Mutating a minibinder against a Fragilariopsis cylindrus ankyrin

The target was an ankyrin from Fragilariopsis cylindrus CCMP1102.

Target sequence: MGVFKKEDIQRYELLDRLFNYADTRFRFLIEWDPSSLFHRINSGWLPLHLAASESSIRGFRLVFEAGIRYFPNKKGICLLFTTDGYDDTPFQEACGRFGYEEVMKSVEDTLIRNSDTPINTTEALIMAAIDENIHLDCVYFLLRRQPDILHTLLSSKHATVTAMTVDSSTSKAINNNRDSEKRKRKRGI

Starting binder: DLIDELYELDERLMDLQEQIIELEKEADDDDDDDDNKAYLKAAKRQFYTVLSRFRSAIRERVLSQ

A model of the two together, with the target as the first chain:
Amino acid sequence: MGVFKKEDIQRYELLDRLFNYADTRFRFLIEWDPSSLFHRINSGWLPLHLAASESSIRGFRLVFEAGIRYFPNKKGICLLFTTDGYDDTPFQEACGRFGYEEVMKSVEDTLIRNSDTPINTTEALIMAAIDENIHLDCVYFLLRRQPDILHTLLSSKHATVTAMTVDSSTSKAINNNRDSEKRKRKRGI
Amino acid sequence: DLIDELYELDERLMDLQEQIIELEKEADDDDDDDDNKAYLKAAKRQFYTVLSRFRSAIRERVLSQ
């Protein structure tokens, strides 16, 4: 009855250490206790710091996606820009290891796939500039996320671009079945 | 002009990021070159100095509207 060998047992133990081997097991552990994403270890490291420094780009993406999915308000996105005891963020560490383009693609794809919390990049940049508690890495991330963001921001100082949320809230009375989460088809026109 | 400054700062940030990427590649190729580590640290410091000014300039522009 030796279905598992000693090598198999060691393989399973490695699954728990570095987020490197099995997506399903990591997802199960986080679904069990999502608050673990905010637990700091040694020198102030979050799981996302550990993934950025010691895992693959896939492992980094999985940890980041869990934060976005289980904490869709600004808490989840803030994990990407949280400093450790050496003042490094997971975003900066990931960029150093995986390259800026790969990290940006991974982060952007994750945000799109979890579009129940869509971010207007121009409005987010304005908020990041006004709120000094937002890490500078967030500012640079938003600046690169949309190629024309600076032109859009500087051209769109009119109220028309930042149309009042009241108008959008008024259309909330028009209920439609949203698919792909944030494809808002207000009024079905 | 604040708008011109914002575009100049944006270009500076891209140049500094490219410089940092190059220095990080050299760190992988070299056997713990201490001068390279010092250049990398200085480049990162300058990047955040420029980024801090960029954020302040955005705030100035937005709040003055």

All structures and binding outcomes here were predicted by a computer model rather than measured.

The first variant, D10E/F47P/R59A, was compared with the starting binder, which served as the reference until something outdid it. The binder's Asp10 had formed a salt bridge with target Arg144, Phe47 had rested on target Tyr140, and Arg59 had hydrogen-bonded to the backbone of target Ala129. Predicted affinity fell sharply. The model could not place the variant reliably. Proline probably disrupted the second helix, although the other mutations may have contributed.

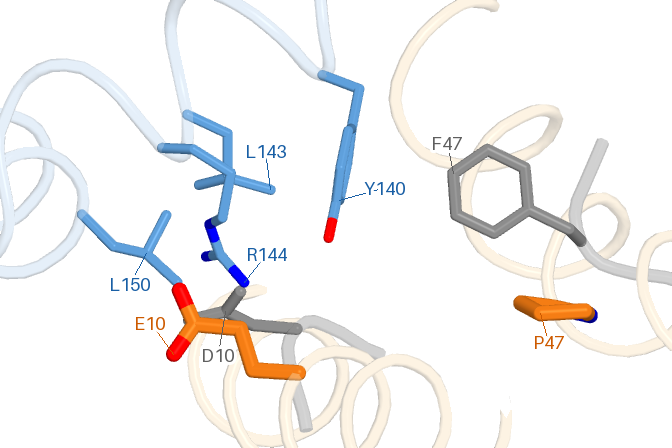
D10E and F47P on the reference pose near target Tyr140 and Arg144, with old side chains gray, new ones orange and target residues blue. Throughout, dashed lines are the polar contacts of just the one model drawn; the text follows the consensus of the predictions, so the two can differ.

In L6S/Y48Q/I58L, Leu6 had touched the target's Leu154, Tyr48 had hydrogen-bonded to its Gln92 and Asp137, and Ile58 had lain against its Ala129 and Leu153. Predicted binding was essentially unchanged, and the reference stayed. Ser6 and Gln48 only grazed the target, while Leu58 additionally reached target Leu125. Either the lost contacts mattered little or new packing offset them.

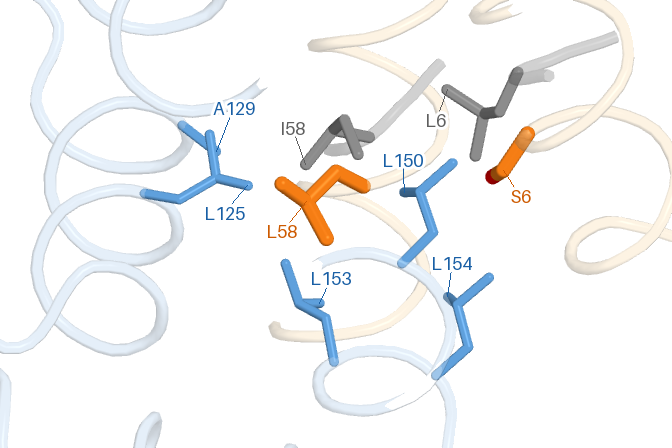
I58L and L6S beside target Leu125, Ala129, Leu153 and Leu154.

L13R/K44D/V62I replaced Leu13, which had packed against target Tyr140, Lys44, which had no lasting contact, and Val62, which had met target Ile126. By the model, this variant was less likely to bind. It adopted a different pose, in which Ile62 still met Ile126 but neither Arg13 nor Asp44 engaged the target. Losing the hydrophobic contact with Tyr140 was one plausible cause.

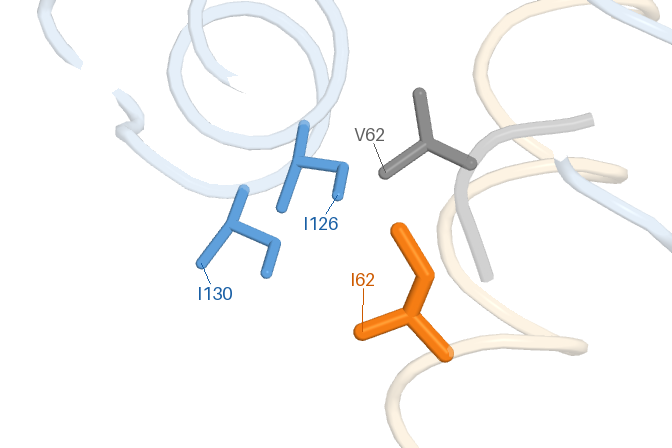
V62I near target Ile126 and Ile130.

L13A/M14A/F47Y altered Leu13 and Phe47, both against the target's Tyr140, and Met14, against its Arg144. Predicted affinity decreased. Ala13 and Tyr47 still touched Tyr140, but Ala14 no longer reached Arg144. Shortening neighboring side chains may have left the first helix too little surface to pack with.

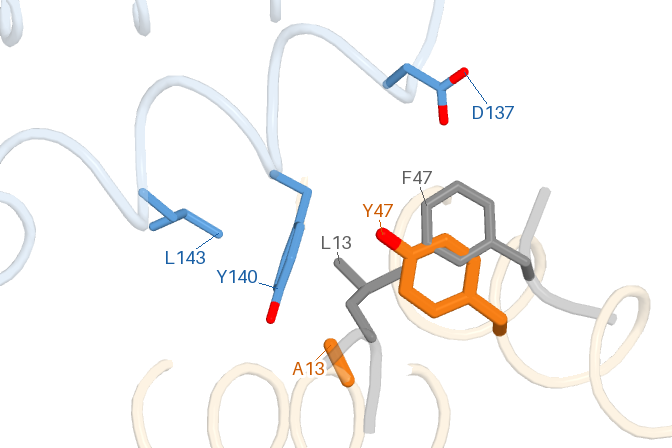
F47Y and L13A around target Tyr140.

L51I/R55Q acted on the middle of the second helix. Leu51 had sat against target Leu136, Val139 and Tyr140, while Arg55 had packed nearby and hydrogen-bonded to the backbone of target Ile134. Predicted binding held steady, so neither mutation was kept. Ile51 retained leucine's partners, and Gln55 bonded instead to the backbone of target Ala128 and Ala129. A similar-sized aliphatic residue and another hydrogen-bond donor apparently sufficed.

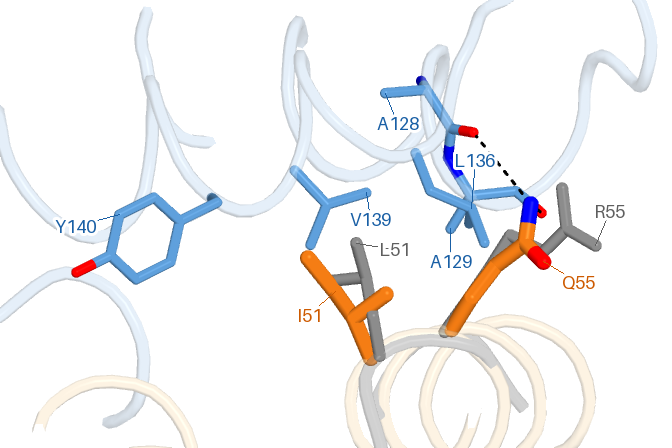
R55Q and L51I beside target Ala128, Ala129, Leu136 and Val139.

L13Y/R55F/R59Q changed Leu13, beside target Tyr140, and the arginines that had bonded to the target backbone at Ile134 and Ala129. Predicted binding was far weaker. No dependable pose emerged. Phenylalanine cannot donate a side-chain hydrogen bond and tyrosine may have crowded position 13, but these effects could not be separated from R59Q.

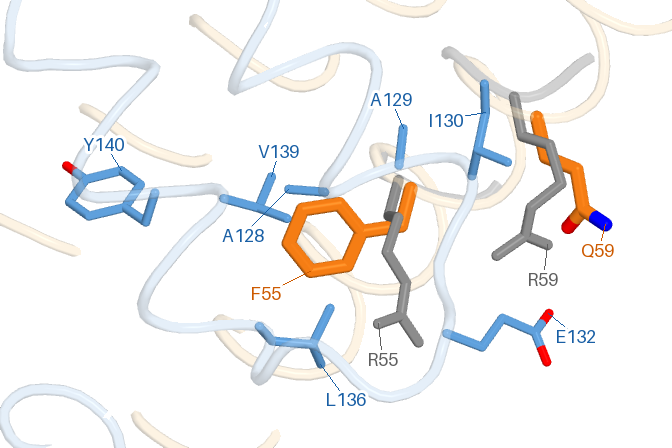
R55F and R59Q on the reference pose near target Ala129 and Leu136.

E24D/L51Y shortened Glu24, which had only brushed target Gly96, and enlarged Leu51, the neighbor of target Leu136, Val139 and Tyr140. The model rated binding much less likely and found no convincing pose. Since Glu24 was peripheral, the likelier cause was a bulky ring with a polar hydroxyl entering a snug hydrophobic site.

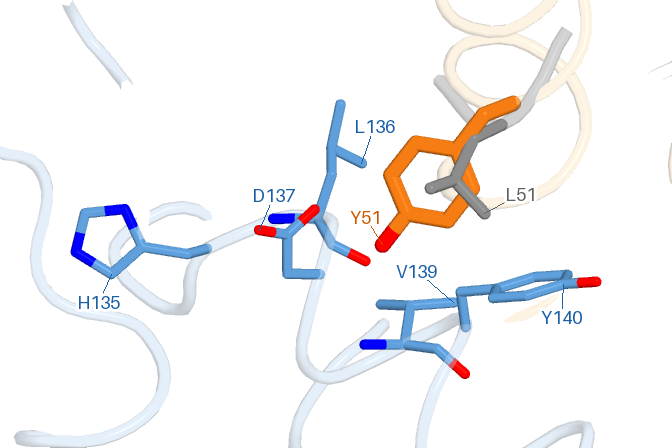
L51Y on the reference pose among target Leu136, Val139 and Tyr140.

L13W/R55Q revisited Leu13, on target Tyr140, and Arg55, bonded to target Ile134. A large decrease in predicted affinity followed. Trp13 still touched Tyr140, but the pose shifted, Gln55 made no backbone hydrogen bond, and the binder's Tyr7 left target Leu150 and Leu154. Because R55Q had been tolerated alongside L51I, suspicion fell on tryptophan's bulk prying the first helix away.

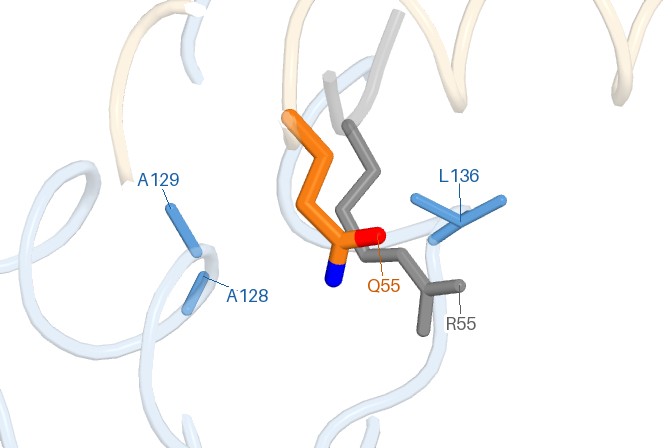
R55Q beside target Ala128, Ala129 and Leu136.

L51F/F54L swapped the side chains of Leu51, against the target's Leu136, Val139 and Tyr140, and Phe54, against its Val139, Leu143 and Leu150. Predicted binding weakened greatly. Phe51 kept the same partners, but Leu54 only skimmed Leu143. The composition was unchanged, so placement evidently mattered: leucine seemed too short at 54, and phenylalanine perhaps too large at 51.

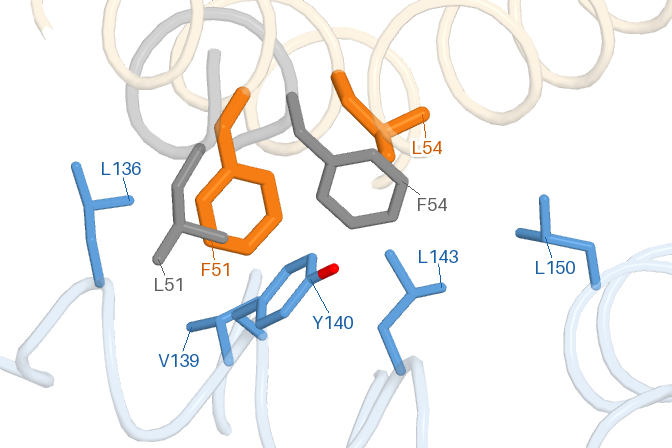
L51F and F54L against target Leu136, Val139, Leu143 and Leu150.

In Y7F/S52Y, Tyr7 had lain on target Leu150 and Leu154, and Ser52 had just grazed target Leu136. Predicted affinity hardly moved, leaving the reference in place. Phe7 kept both leucines and added target His151, suggesting that the hydroxyl was dispensable. Tyr52 packed against Leu136, but contacts lost elsewhere may have cancelled any gain.

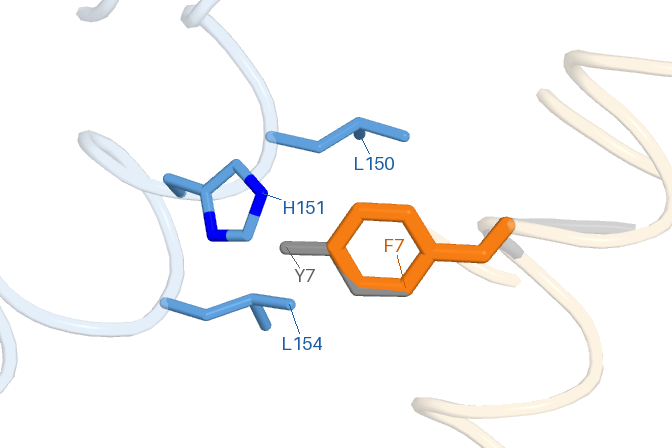
Y7F beside target Leu150, His151 and Leu154.

M14E/L51W replaced Met14, on the target's Arg144, and Leu51, on its Leu136, Val139 and Tyr140. The variant was far less likely to bind, by the model. Glu14 formed no salt bridge with Arg144. Trp51 reached toward target Leu125 and Ala129 in a shifted pose, while the binder's Ile3, Tyr7 and Asp10 lost hydrophobic contacts. The large ring probably gained its new partners by displacing the binder.

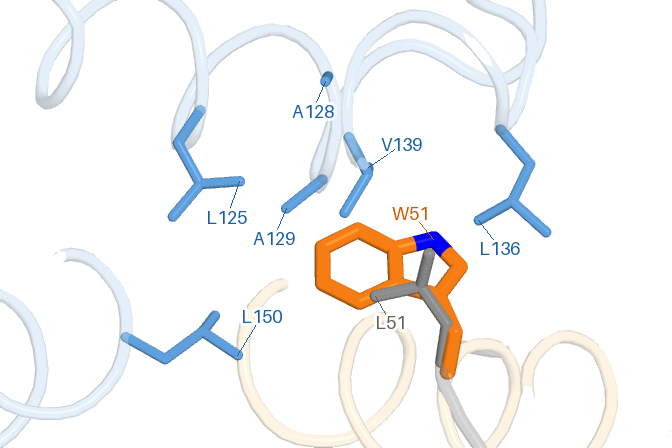
L51W among target Leu125, Ala129, Leu136 and Val139.

I3L/R61M changed residues near the binder's ends, both of which had touched target Leu154. Predicted binding was about the same, and the mutations were dropped. Leu3 stayed on Leu154 and Met61 moved to target Leu153. This edge appeared to accept various side chains with some nonpolar length.

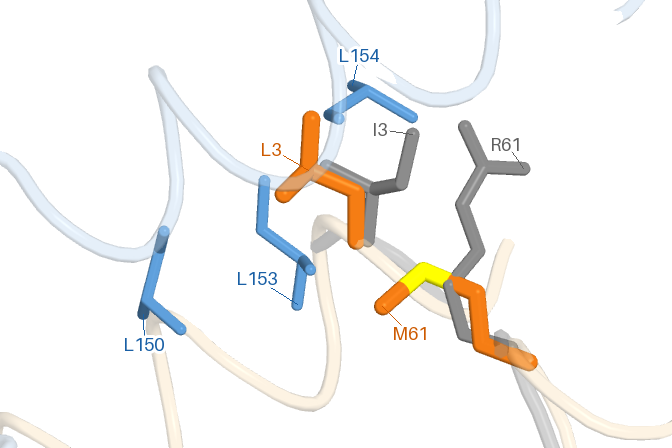
R61M and I3L near target Leu153 and Leu154.

Y48R/L51F/I58S ran along the second helix, where Tyr48 had bonded to the target's Gln92 and Asp137, Leu51 had met its Leu136, Val139 and Tyr140, and Ile58 its Ala129 and Leu153. Predicted affinity dropped steeply. No trustworthy pose remained. A ring at 51 had again accompanied a large loss, though a small polar serine probably also suited the hydrophobic surface at 58 poorly.

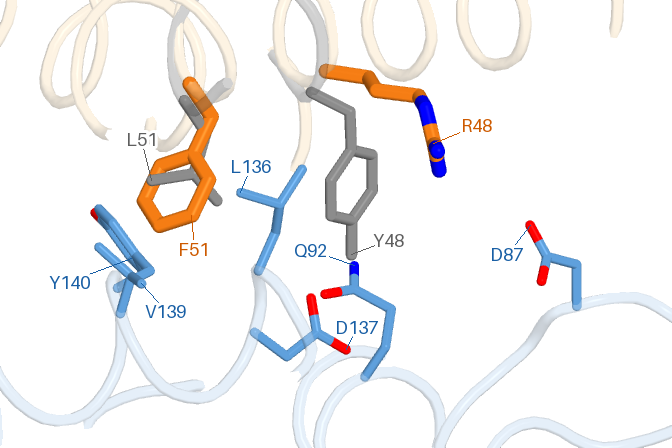
L51F and Y48R on the reference pose near target Leu136, Asp137 and Tyr140.

In D4A/L13A/M14F, Asp4 had lacked a stable contact, Leu13 had touched target Tyr140, and Met14 target Arg144. Predicted affinity increased, and this variant became the reference. Ala13 kept Tyr140, Phe14 lay against Arg144, and the binder's Tyr48 gained target His135. An aromatic ring can pack favorably against arginine. L13A had earlier fared worse with M14A/F47Y, which pointed toward Phe14, although no variant isolated it and Ala4 may have stabilized the helix.

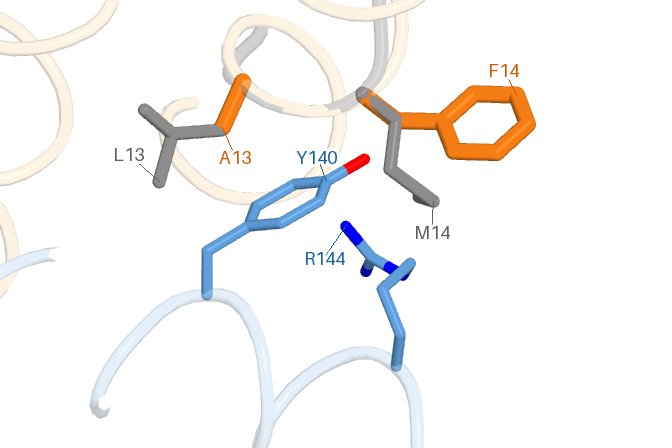
M14F and L13A beside target Tyr140 and Arg144.

I3P/Q17G was made on that new reference, where Ile3 had packed on target Leu154 and Gln17 on target Tyr140. Predicted binding was stronger, and these mutations were carried forward too. Both new residues made only glancing contact, while the binder's Asp10 regained target Leu143, a contact lost in the previous step. Proline is usually tolerated near a helix's start, and trimming side chains may have let the helix settle, but the contacts did not clearly explain the gain.

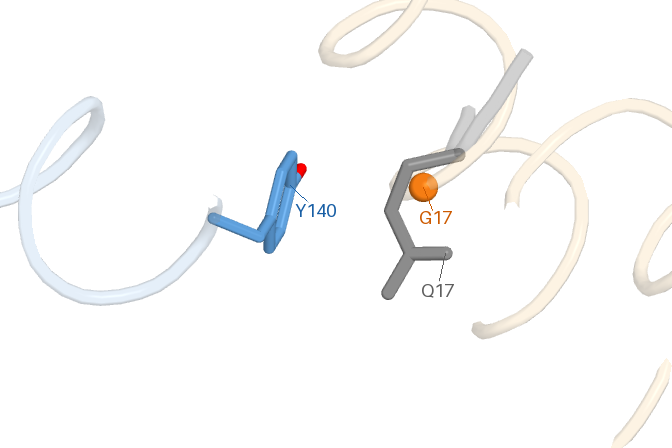
Q17G beside target Tyr140.

E26I/K44E changed Glu26 and Lys44, neither of which had held a steady contact with the target. Predicted affinity showed no real change, so the reference stood. The new residues also stayed clear of the interface, which probably explained why even a charge reversal mattered little.

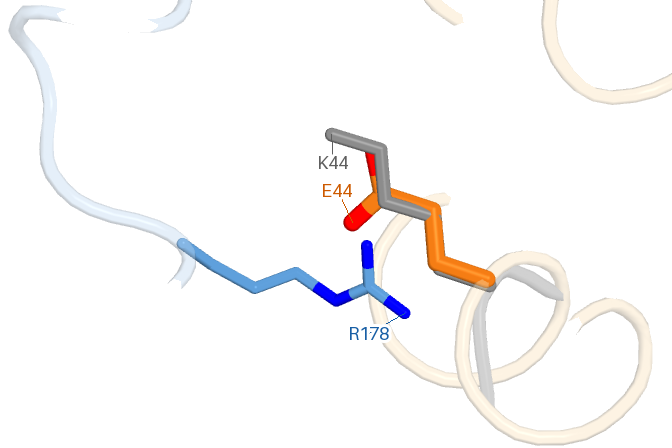
K44E with target Arg178.

The best design overall was I3P/D4A/L13A/M14F/Q17G. Its predicted binding was far stronger than that of the starting binder, and its interface was modelled with confidence.

Final binder: DLPAELYELDERAFDLGEQIIELEKEADDDDDDDDNKAYLKAAKRQFYTVLSRFRSAIRERVLSQ

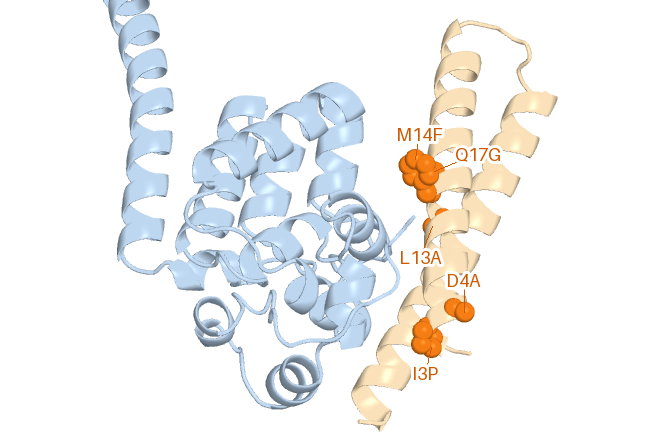
The final complex, with the target pale blue, the binder pale orange and the mutated side chains as orange spheres.

Taken together, the predictions favored a close hydrophobic fit along the binder's second helix. That meant leucine or isoleucine at 51 against target Leu136 and Tyr140, phenylalanine at 54 against target Val139, Leu143 and Leu150, and aliphatic residues at 58 and 62 against target Ala129, Leu153 and Ile126. The best design also kept Phe47 on target Tyr140, Tyr48 bonded to target Asp137, and Arg59 bonded to the backbone of target Ala129, while position 55 accepted arginine or glutamine. On the first helix, the model favored an aromatic at 7 over target Leu150 and Leu154, Asp10 and Phe14 at target Arg144, and small residues at 13 and 17 beside target Tyr140.

The predictions argued against aromatic rings at 51, tryptophan, tyrosine or arginine at 13, a shorter side chain at 54, and proline in the middle of the second helix. Because mutations always came in groups, each of these preferences remained an inference.